Target, an ABM domain-containing protein: MYARITHVKMTDVKAAVERINENKHLMTEMTGWISSRIVQVSDDEAMGIGFFQTKEDYEASEEQFGKIMGVMKDFMAGPPDVKSGNVLFHHEA

Starting nanobody binder, numbered sequentially: EVQLVESGGGLVQAGGSLRLSCAASGSIDSFPLRGWYRQAPGKQRVVVASIGESGKTHYSNSVKGRFTISRDNAKNTVYLQMNSLKPEDTAVYYCWLLDGSWKVYWGQGTQVTVSS

This is the structural model for those sequences.
Amino acid sequence: MYARITHVKMTDVKAAVERINENKHLMTEMTGWISSRIVQVSDDEAMGIGFFQTKEDYEASEEQFGKIMGVMKDFMAGPPDVKSGNVLFHHEA
Amino acid sequence: EVQLVESGGGLVQAGGSLRLSCAASGSIDSFPLRGWYRQAPGKQRVVVASIGESGKTHYSNSVKGRFTISRDNAKNTVYLQMNSLKPEDTAVYYCWLLDGSWKVYWGQGTQVTVSS
């Protein structure tokens, strides 16, 4: 399992998330995509976490990720900080 | 590869004005967003202003009404007009640019010092 972590300064976090909700199909079109979460970490900051079956699925998703960023680009106040890596621990209730 | 060069920084008295320029060199097909961050001594870089492809602008609350971001696309240059400067505006100002592949580029920084 592999993850993409994206930290973005936003002009309006809730409006950006509404735009993502209107375009959720962009995520379901990615092969090997498992789930995504978007966390508001402050009034003007969002942190998105996307999970993929494999690193290869994550790498193949980069073009589609650009389309997702394009959906919310009008709400960005600064450049995204993107990190990725292997998921080393996973435990669900 | 894109390179960004800032200019226009310096020393100014409180209430004064400065205009920063950031020229981009290299091949740029599109840029969804570009702008300015600043870093005061001992602090992290923070948002100052941004401008999108459509010309839509955003400003931090601390500079809103005093600073104006603008662009000249023919020169691949973004500007920051800084009016009514305060000592709190003292920082290294960094321009930045996102390309069409969402890769970020940063300038080297230009020092702005506002004396009382």

All structures and outcomes here come from computation, not from experimental measurement.

## Trial 1: Positions 52 and 58

The binder receives Gly52→Asn + His58→Tyr in CDR2. Gly52 has no stable contact, while His58 rests against target Thr11 and Ala77. Predicted binding is improved, and this design becomes the incumbent. Tyr58 keeps both contacts and hydrogen-bonds to target Asp44, while Asn52 grazes target Asp74. Tyrosine's longer reach and hydroxyl may explain the gain, though neither substitution is tested alone.

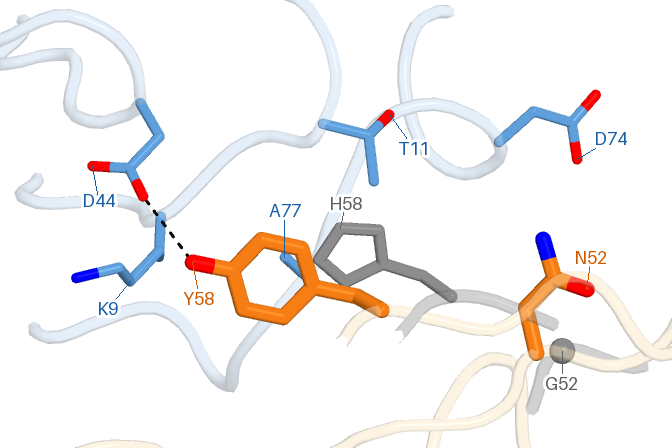
His58→Tyr + Gly52→Asn near target Thr11, Asp44, Asp74 and Ala77, with old side chains gray, new ones orange and target residues blue. Here and below, any dashes link polar atoms that lie close in one sampled model; the text counts only contacts that most of the models share.

## Trial 2: Positions 50 and 98

Next comes Ser50→Asp + Leu98→Tyr. Ser50 in CDR2 hydrogen-bonds to the target's Ala77 backbone, and Leu98 in CDR3 contacts target Pro80. The pair is predicted to be strongly deleterious. Tyr98 adds target Met76 and Asp50 bonds to the target's Gly78 backbone instead, but binder Tyr58 and Trp102 lose hydrogen bonds. Burying a charge at position 50 may be costly.

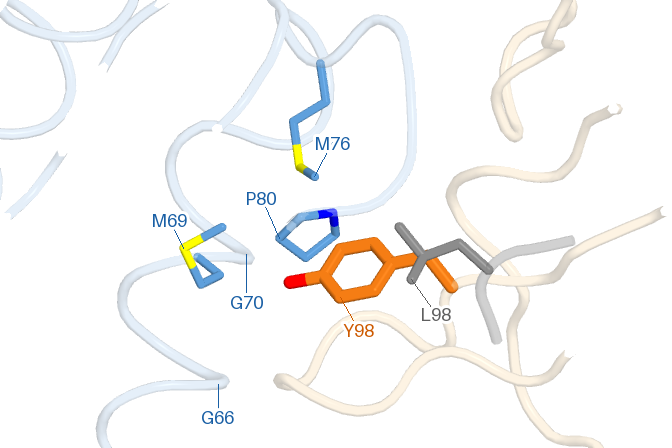
Leu98→Tyr beside target Met76 and Pro80.

## Trial 3: Positions 33, 53 and 104

The substitutions are Leu33→Ala + Glu53→Asp + Val104→Ile. Leu33 in CDR1 lies against target Met76, Ala77 and Gly78, Glu53 in CDR2 forms a salt bridge with target Lys73, and Val104 in CDR3 touches target Pro79. Predicted binding is reduced. Asp53 and Ile104 keep their partners, but Ala33 loses contact and binder Tyr58 no longer bonds to target Asp44. Those losses may outweigh new CDR2 contacts with target Asp74.

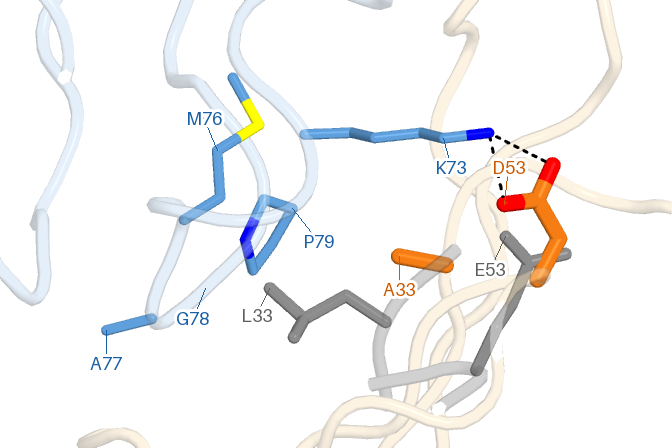
Leu33→Ala + Glu53→Asp near target Lys73, Met76, Ala77 and Gly78.

## Trial 4: Positions 33 and 104

Leu33→Trp + Val104→Thr replaces the binder's contacts with the target's Met76–Gly78 loop stretch and Pro79, respectively. The result is predicted to be severely damaging. No reliable binding arrangement emerges, so the cause is uncertain, but tryptophan may be too bulky for leucine's space.

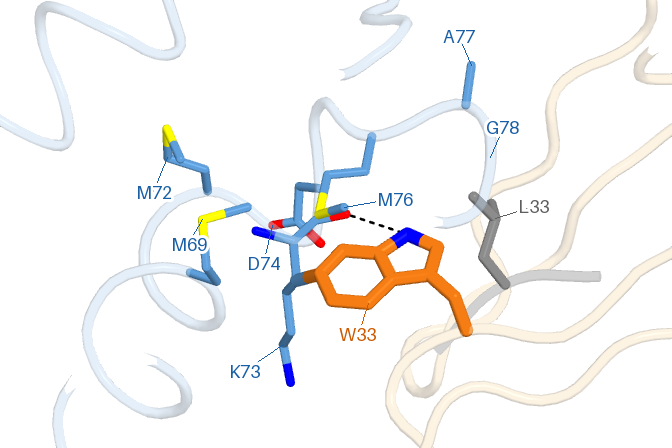
Leu33→Trp with target Lys73, Met76, Ala77 and Gly78.

## Trial 5: Positions 30, 52 and 104

In Ser30→Gly + Asn52→Leu + Val104→Thr, Ser30 of CDR1 has no lasting contact, Asn52 brushes target Asp74, and Val104 meets target Pro79. Predicted binding is essentially unchanged, and the incumbent stays. Leu52 leans on Asp74 and Thr104 keeps Pro79, perhaps offsetting lost bonds to target Lys73 and Asp44. Threonine's acceptability here points toward Trp33 as the problem in trial 4.

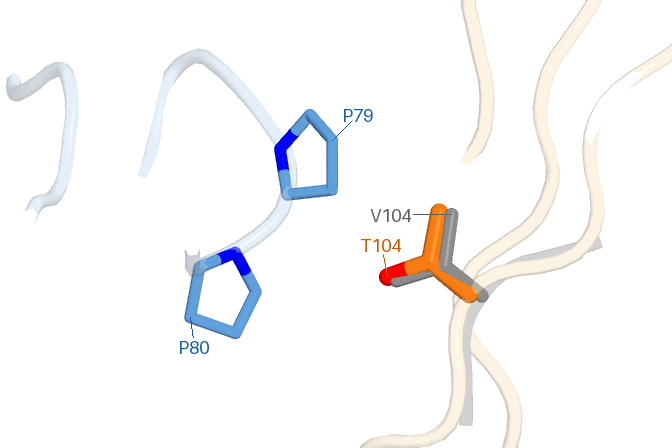
Val104→Thr beside target Pro79 and Pro80.

## Trial 6: Positions 33, 52 and 58

This trial makes Leu33→Ile + Asn52→Gly + Tyr58→Phe. Leu33 covers target Met76–Gly78, Asn52 skims target Asp74, and Tyr58 contacts target Thr11, Ala77 and Asp44. The combination is predicted to be deleterious. Ile33 reaches only Met76, Gly52 makes no contact, and Phe58 keeps its packing but cannot bond to Asp44. Both the altered branching and the missing hydroxyl may contribute.

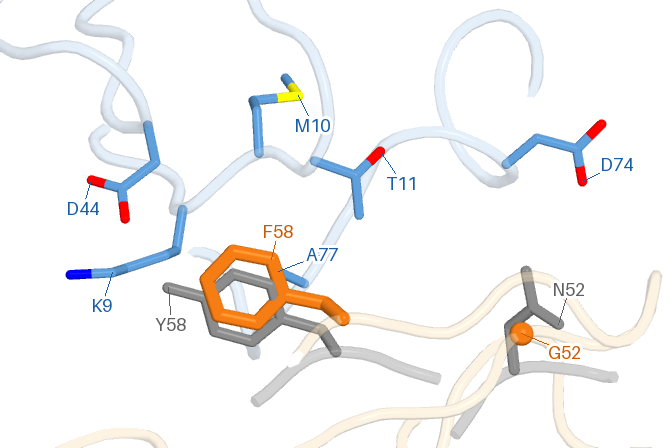
Tyr58→Phe + Asn52→Gly near target Thr11, Asp44, Asp74 and Ala77.

## Trial 7: Positions 33, 52 and 104

Leu33→Gln + Asn52→Thr + Val104→Ala alters residues touching target Met76–Gly78, Asp74 (lightly) and Pro79, respectively. Predicted binding is sharply reduced. The complex cannot be modelled with confidence, though a polar amide against the largely nonpolar loop is one plausible cause.

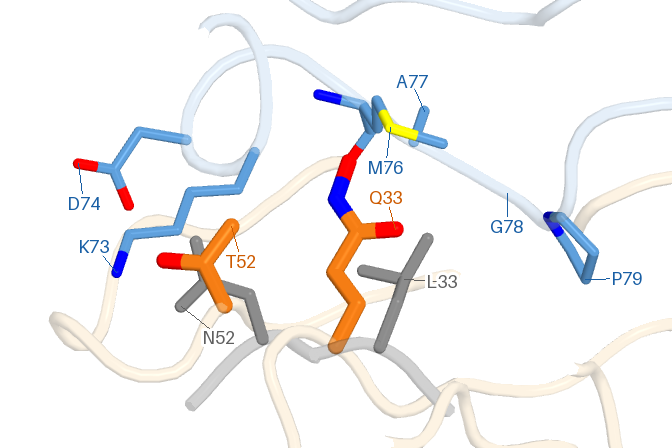
Leu33→Gln + Asn52→Thr near target Asp74, Met76, Ala77 and Gly78.

## Trial 8: Positions 32, 33 and 53

The binder now takes Pro32→Val + Leu33→Gly + Glu53→Leu. Pro32 in CDR1 grazes target Lys73, Leu33 sits on target Met76–Gly78, and Glu53 pairs with Lys73. The set is predicted to be neutral and is not carried forward. Gly33 and Leu53 lose contact, but Val32 settles against Lys73 and binder Asn52 bonds to the target's Asp74 backbone. These gains may compensate, so neither Leu33 nor the salt bridge appears indispensable.

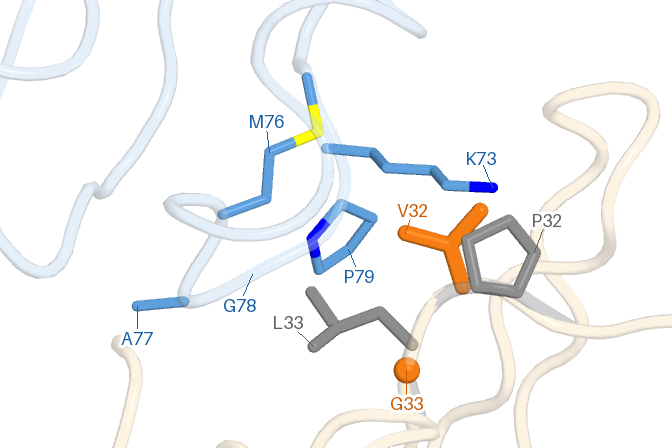
Leu33→Gly + Pro32→Val near target Lys73, Met76, Ala77 and Gly78.

## Trial 9: Positions 33, 52 and 58

With Leu33→Asp + Asn52→Leu + Tyr58→Arg, the outgoing residues touch target Met76–Gly78, Asp74 (faintly), and Thr11, Ala77 and Asp44, respectively. The change is predicted to be highly damaging, and no dependable complex results. Since Leu52 is accommodated in trial 5, the two new charges are likelier causes.

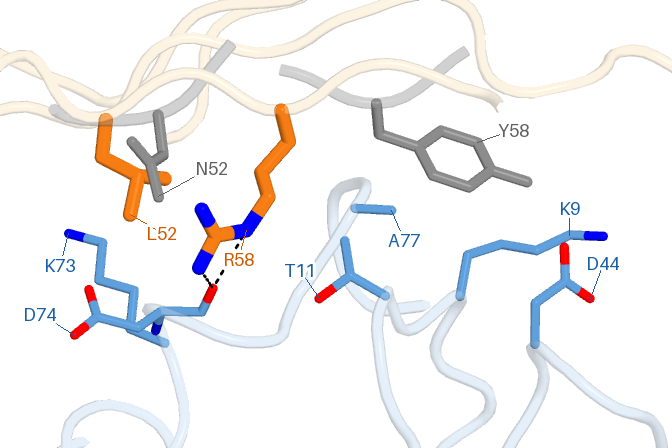
Tyr58→Arg + Asn52→Leu near target Lys9, Thr11, Asp44 and Asp74.

## Trial 10: Positions 52, 58 and 98

Here the substitutions are Asn52→Asp + Tyr58→Ala + Leu98→Phe. Asn52 brushes target Asp74, Tyr58 engages target Thr11, Ala77 and Asp44, and Leu98 meets target Pro80. Predicted binding is greatly reduced. Asp52 makes no stable contact and Ala58 scarcely reaches the target. Phe98 adds target Met76, but binder Trp102 loses target Gly66 and Met69. As in trial 2, an aromatic residue at 98 may disturb Trp102, here compounding the lost ring at 58.

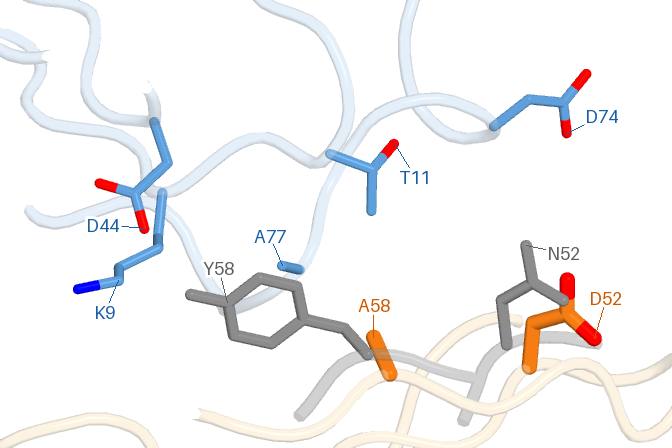
Tyr58→Ala + Asn52→Asp near target Thr11, Asp44, Asp74 and Ala77.

## Trial 11: Positions 32, 33 and 50

Pro32→Leu + Leu33→Glu + Ser50→Thr replaces a glancing contact with target Lys73, packing against target Met76–Gly78, and a hydrogen bond to the target's Ala77 backbone. A strongly deleterious effect is predicted. With no trustworthy structure the cause is open, but a carboxylate at 33 would probably shed water without finding a charged partner.

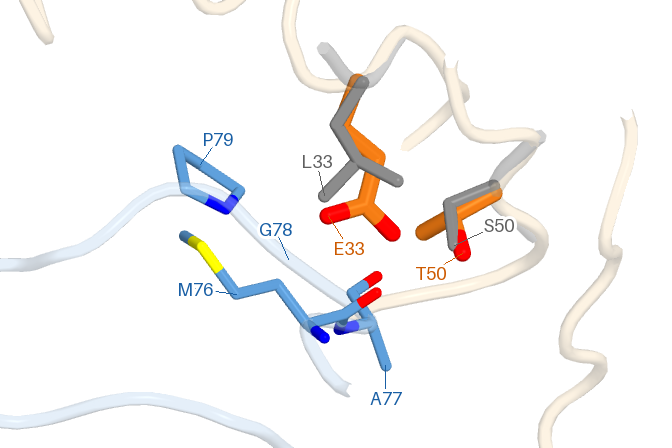
Leu33→Glu + Ser50→Thr, laid onto the earlier design's pose, near target Met76, Ala77, Gly78 and Pro79.

## Trial 12: Positions 33, 58 and 104

In Leu33→Asn + Tyr58→Phe + Val104→Ile, Leu33 contacts target Met76–Gly78, Tyr58 target Thr11, Ala77 and Asp44, and Val104 target Pro79. Predicted binding is reduced. Ile104 holds Pro79, Asn33 trades the loop for contact with target Lys73, including a backbone hydrogen bond, and Phe58 lacks the Asp44 bond. Binder Glu53 also nears target Asp74, so repulsion may add to these losses.

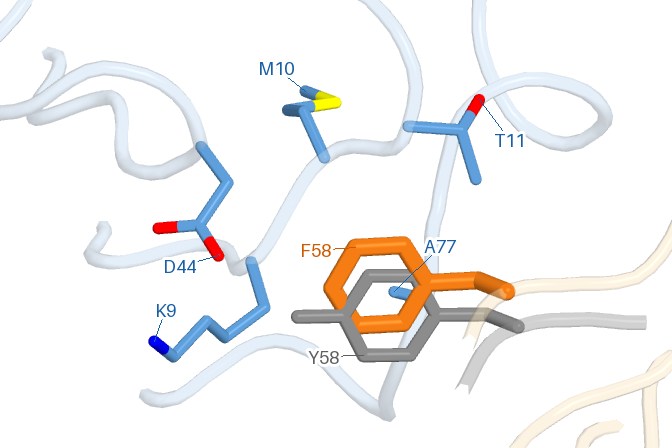
Tyr58→Phe near target Thr11, Asp44 and Ala77.

## Trial 13: Positions 30, 54 and 104

This trial combines Ser30→Gly + Ser54→Asn + Val104→Thr. Neither Ser30 nor Ser54, in CDR2, has a stable contact, while Val104 touches target Pro79. The trio is predicted to be beneficial and becomes the incumbent. Gly30 stays out of contact, Asn54 grazes target Asp74, Thr104 retains Pro79, and binder Tyr58 adds target Lys9. Trial 5 shares two substitutions, suggesting that having Asn54, keeping Asn52, or both makes the difference.

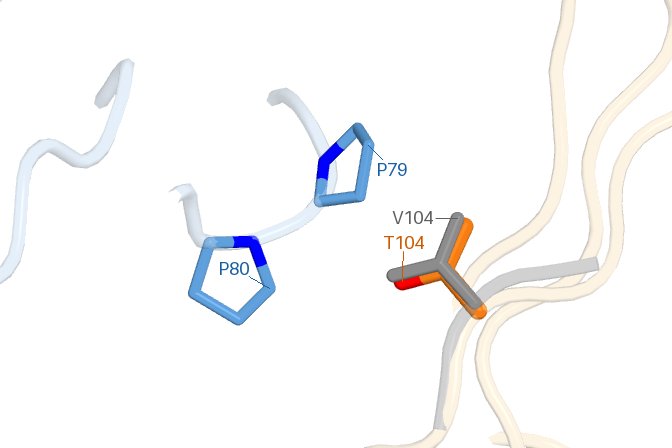
Val104→Thr next to target Pro79 and Pro80.

## Trial 14: Positions 56, 58 and 102

Lys56→Arg + Tyr58→Thr + Trp102→Phe follows. Lys56 in CDR2 skims target Thr11 and Asp74, and Tyr58 contacts target Lys9, Thr11, Ala77 and Asp44. Trp102 in CDR3 lies across target Gly66, Met69, Gly70, Lys73 and Met76, hydrogen-bonding to the Gly66 backbone. The combination is predicted to be damaging. Arg56 only brushes Asp74, Thr58 keeps just Ala77, and Phe102 preserves the packing but lacks tryptophan's hydrogen-bonding NH. The two lost hydrogen bonds and thinner packing at 58 probably contribute.

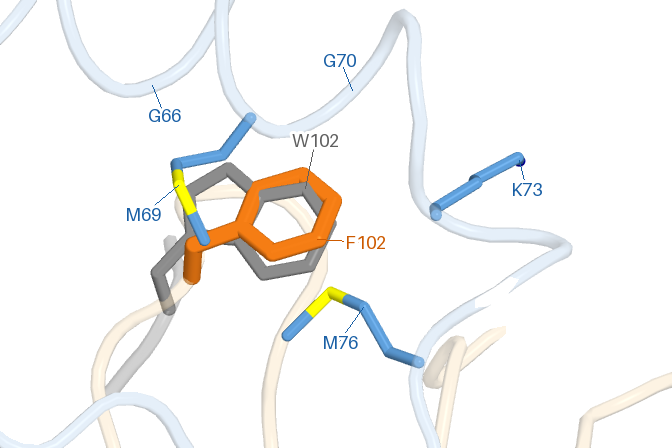
Trp102→Phe with target Gly66, Met69, Gly70, Lys73 and Met76.

## Trial 15: Positions 33, 52 and 101

The substitutions are Leu33→Lys + Asn52→Leu + Ser101→Asn. Leu33 rests on target Met76–Gly78, Asn52 grazes target Asp74, and Ser101 in CDR3 has no consistent partner. Predicted binding is drastically reduced. No convincing complex is modelled, but the pattern suggests that position 33 suits a positive charge no better than a negative one.

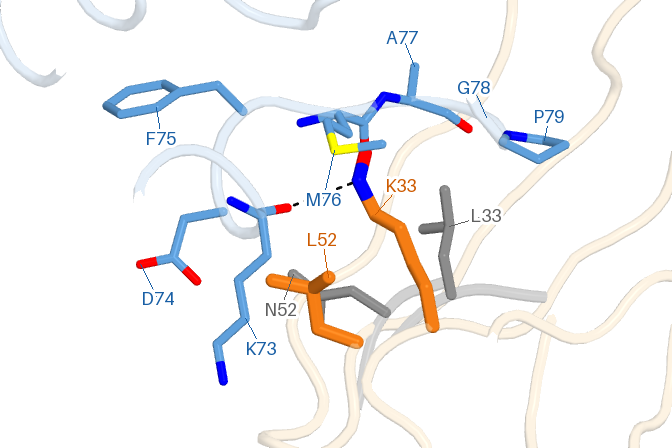
Leu33→Lys + Asn52→Leu near target Lys73, Asp74, Met76 and Ala77.

## Trial 16: Positions 32, 99 and 101

Pro32→Ile + Asp99→Ser + Ser101→Lys changes one CDR1 and two CDR3 residues, none in stable contact with the target in the incumbent. The set is predicted to be advantageous and is carried forward. Ile32 packs against target Lys73, Ser99 and Lys101 stay out of contact, and binder Tyr58 releases target Lys9. Like Val32 earlier, isoleucine may suit lysine's hydrocarbon stem, although CDR3's more positive charge could also matter.

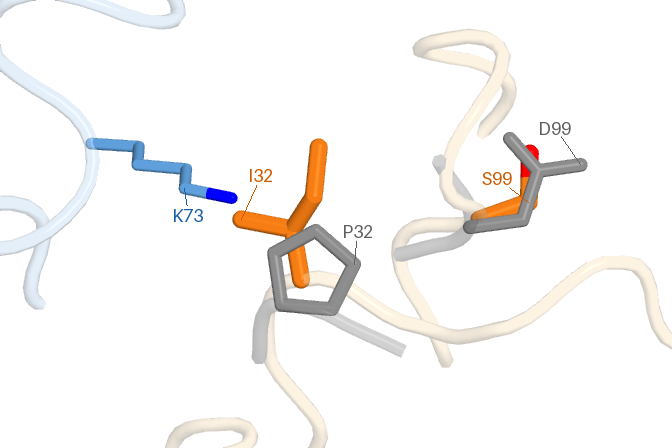
Pro32→Ile + Asp99→Ser with target Lys73.

## What the target wants

The best design accumulates the substitutions of trials 1, 13 and 16, and its predicted binding is greatly improved over the start.

Final sequence: EVQLVESGGGLVQAGGSLRLSCAASGSIDGFILRGWYRQAPGKQRVVVASINENGKTYYSNSVKGRFTISRDNAKNTVYLQMNSLKPEDTAVYYCWLLSGKWKTYWGQGTQVTVSS

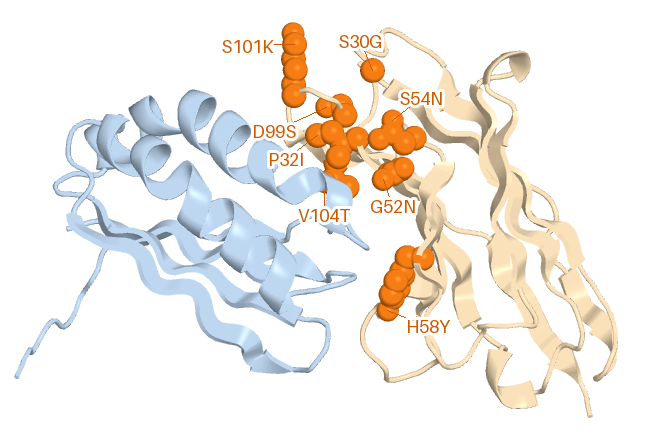
The final complex, with the target pale blue, the binder pale orange and side chains that differ from the start as orange spheres.

The predictions favor a binder that covers the target's Met76–Pro80 loop and the preceding helix. Binder Leu33, Trp96 and Leu98 supply nonpolar packing on the loop, while framework Tyr37 and Trp106 meet target Pro79, as does a small branched residue at 104. Binder Trp102 suits the helix, offering both a broad ring and a backbone hydrogen bond.

Around this core, the predictions favor binder Tyr58 for target Thr11, Ala77 and Asp44, a small hydroxyl at 50 for the target's Ala77 backbone, and a branched hydrophobic residue at 32 beside target Lys73, which binder Glu53 also engages. Neutral amides at 52 and 54 accompany predicted gains near target Asp74.

They disfavor charged, polar or very bulky residues at binder position 33, replacing Tyr58, aspartate at 50 or 52, and aromatic rings at 98. Because every trial changes several residues, each of these preferences remains an inference.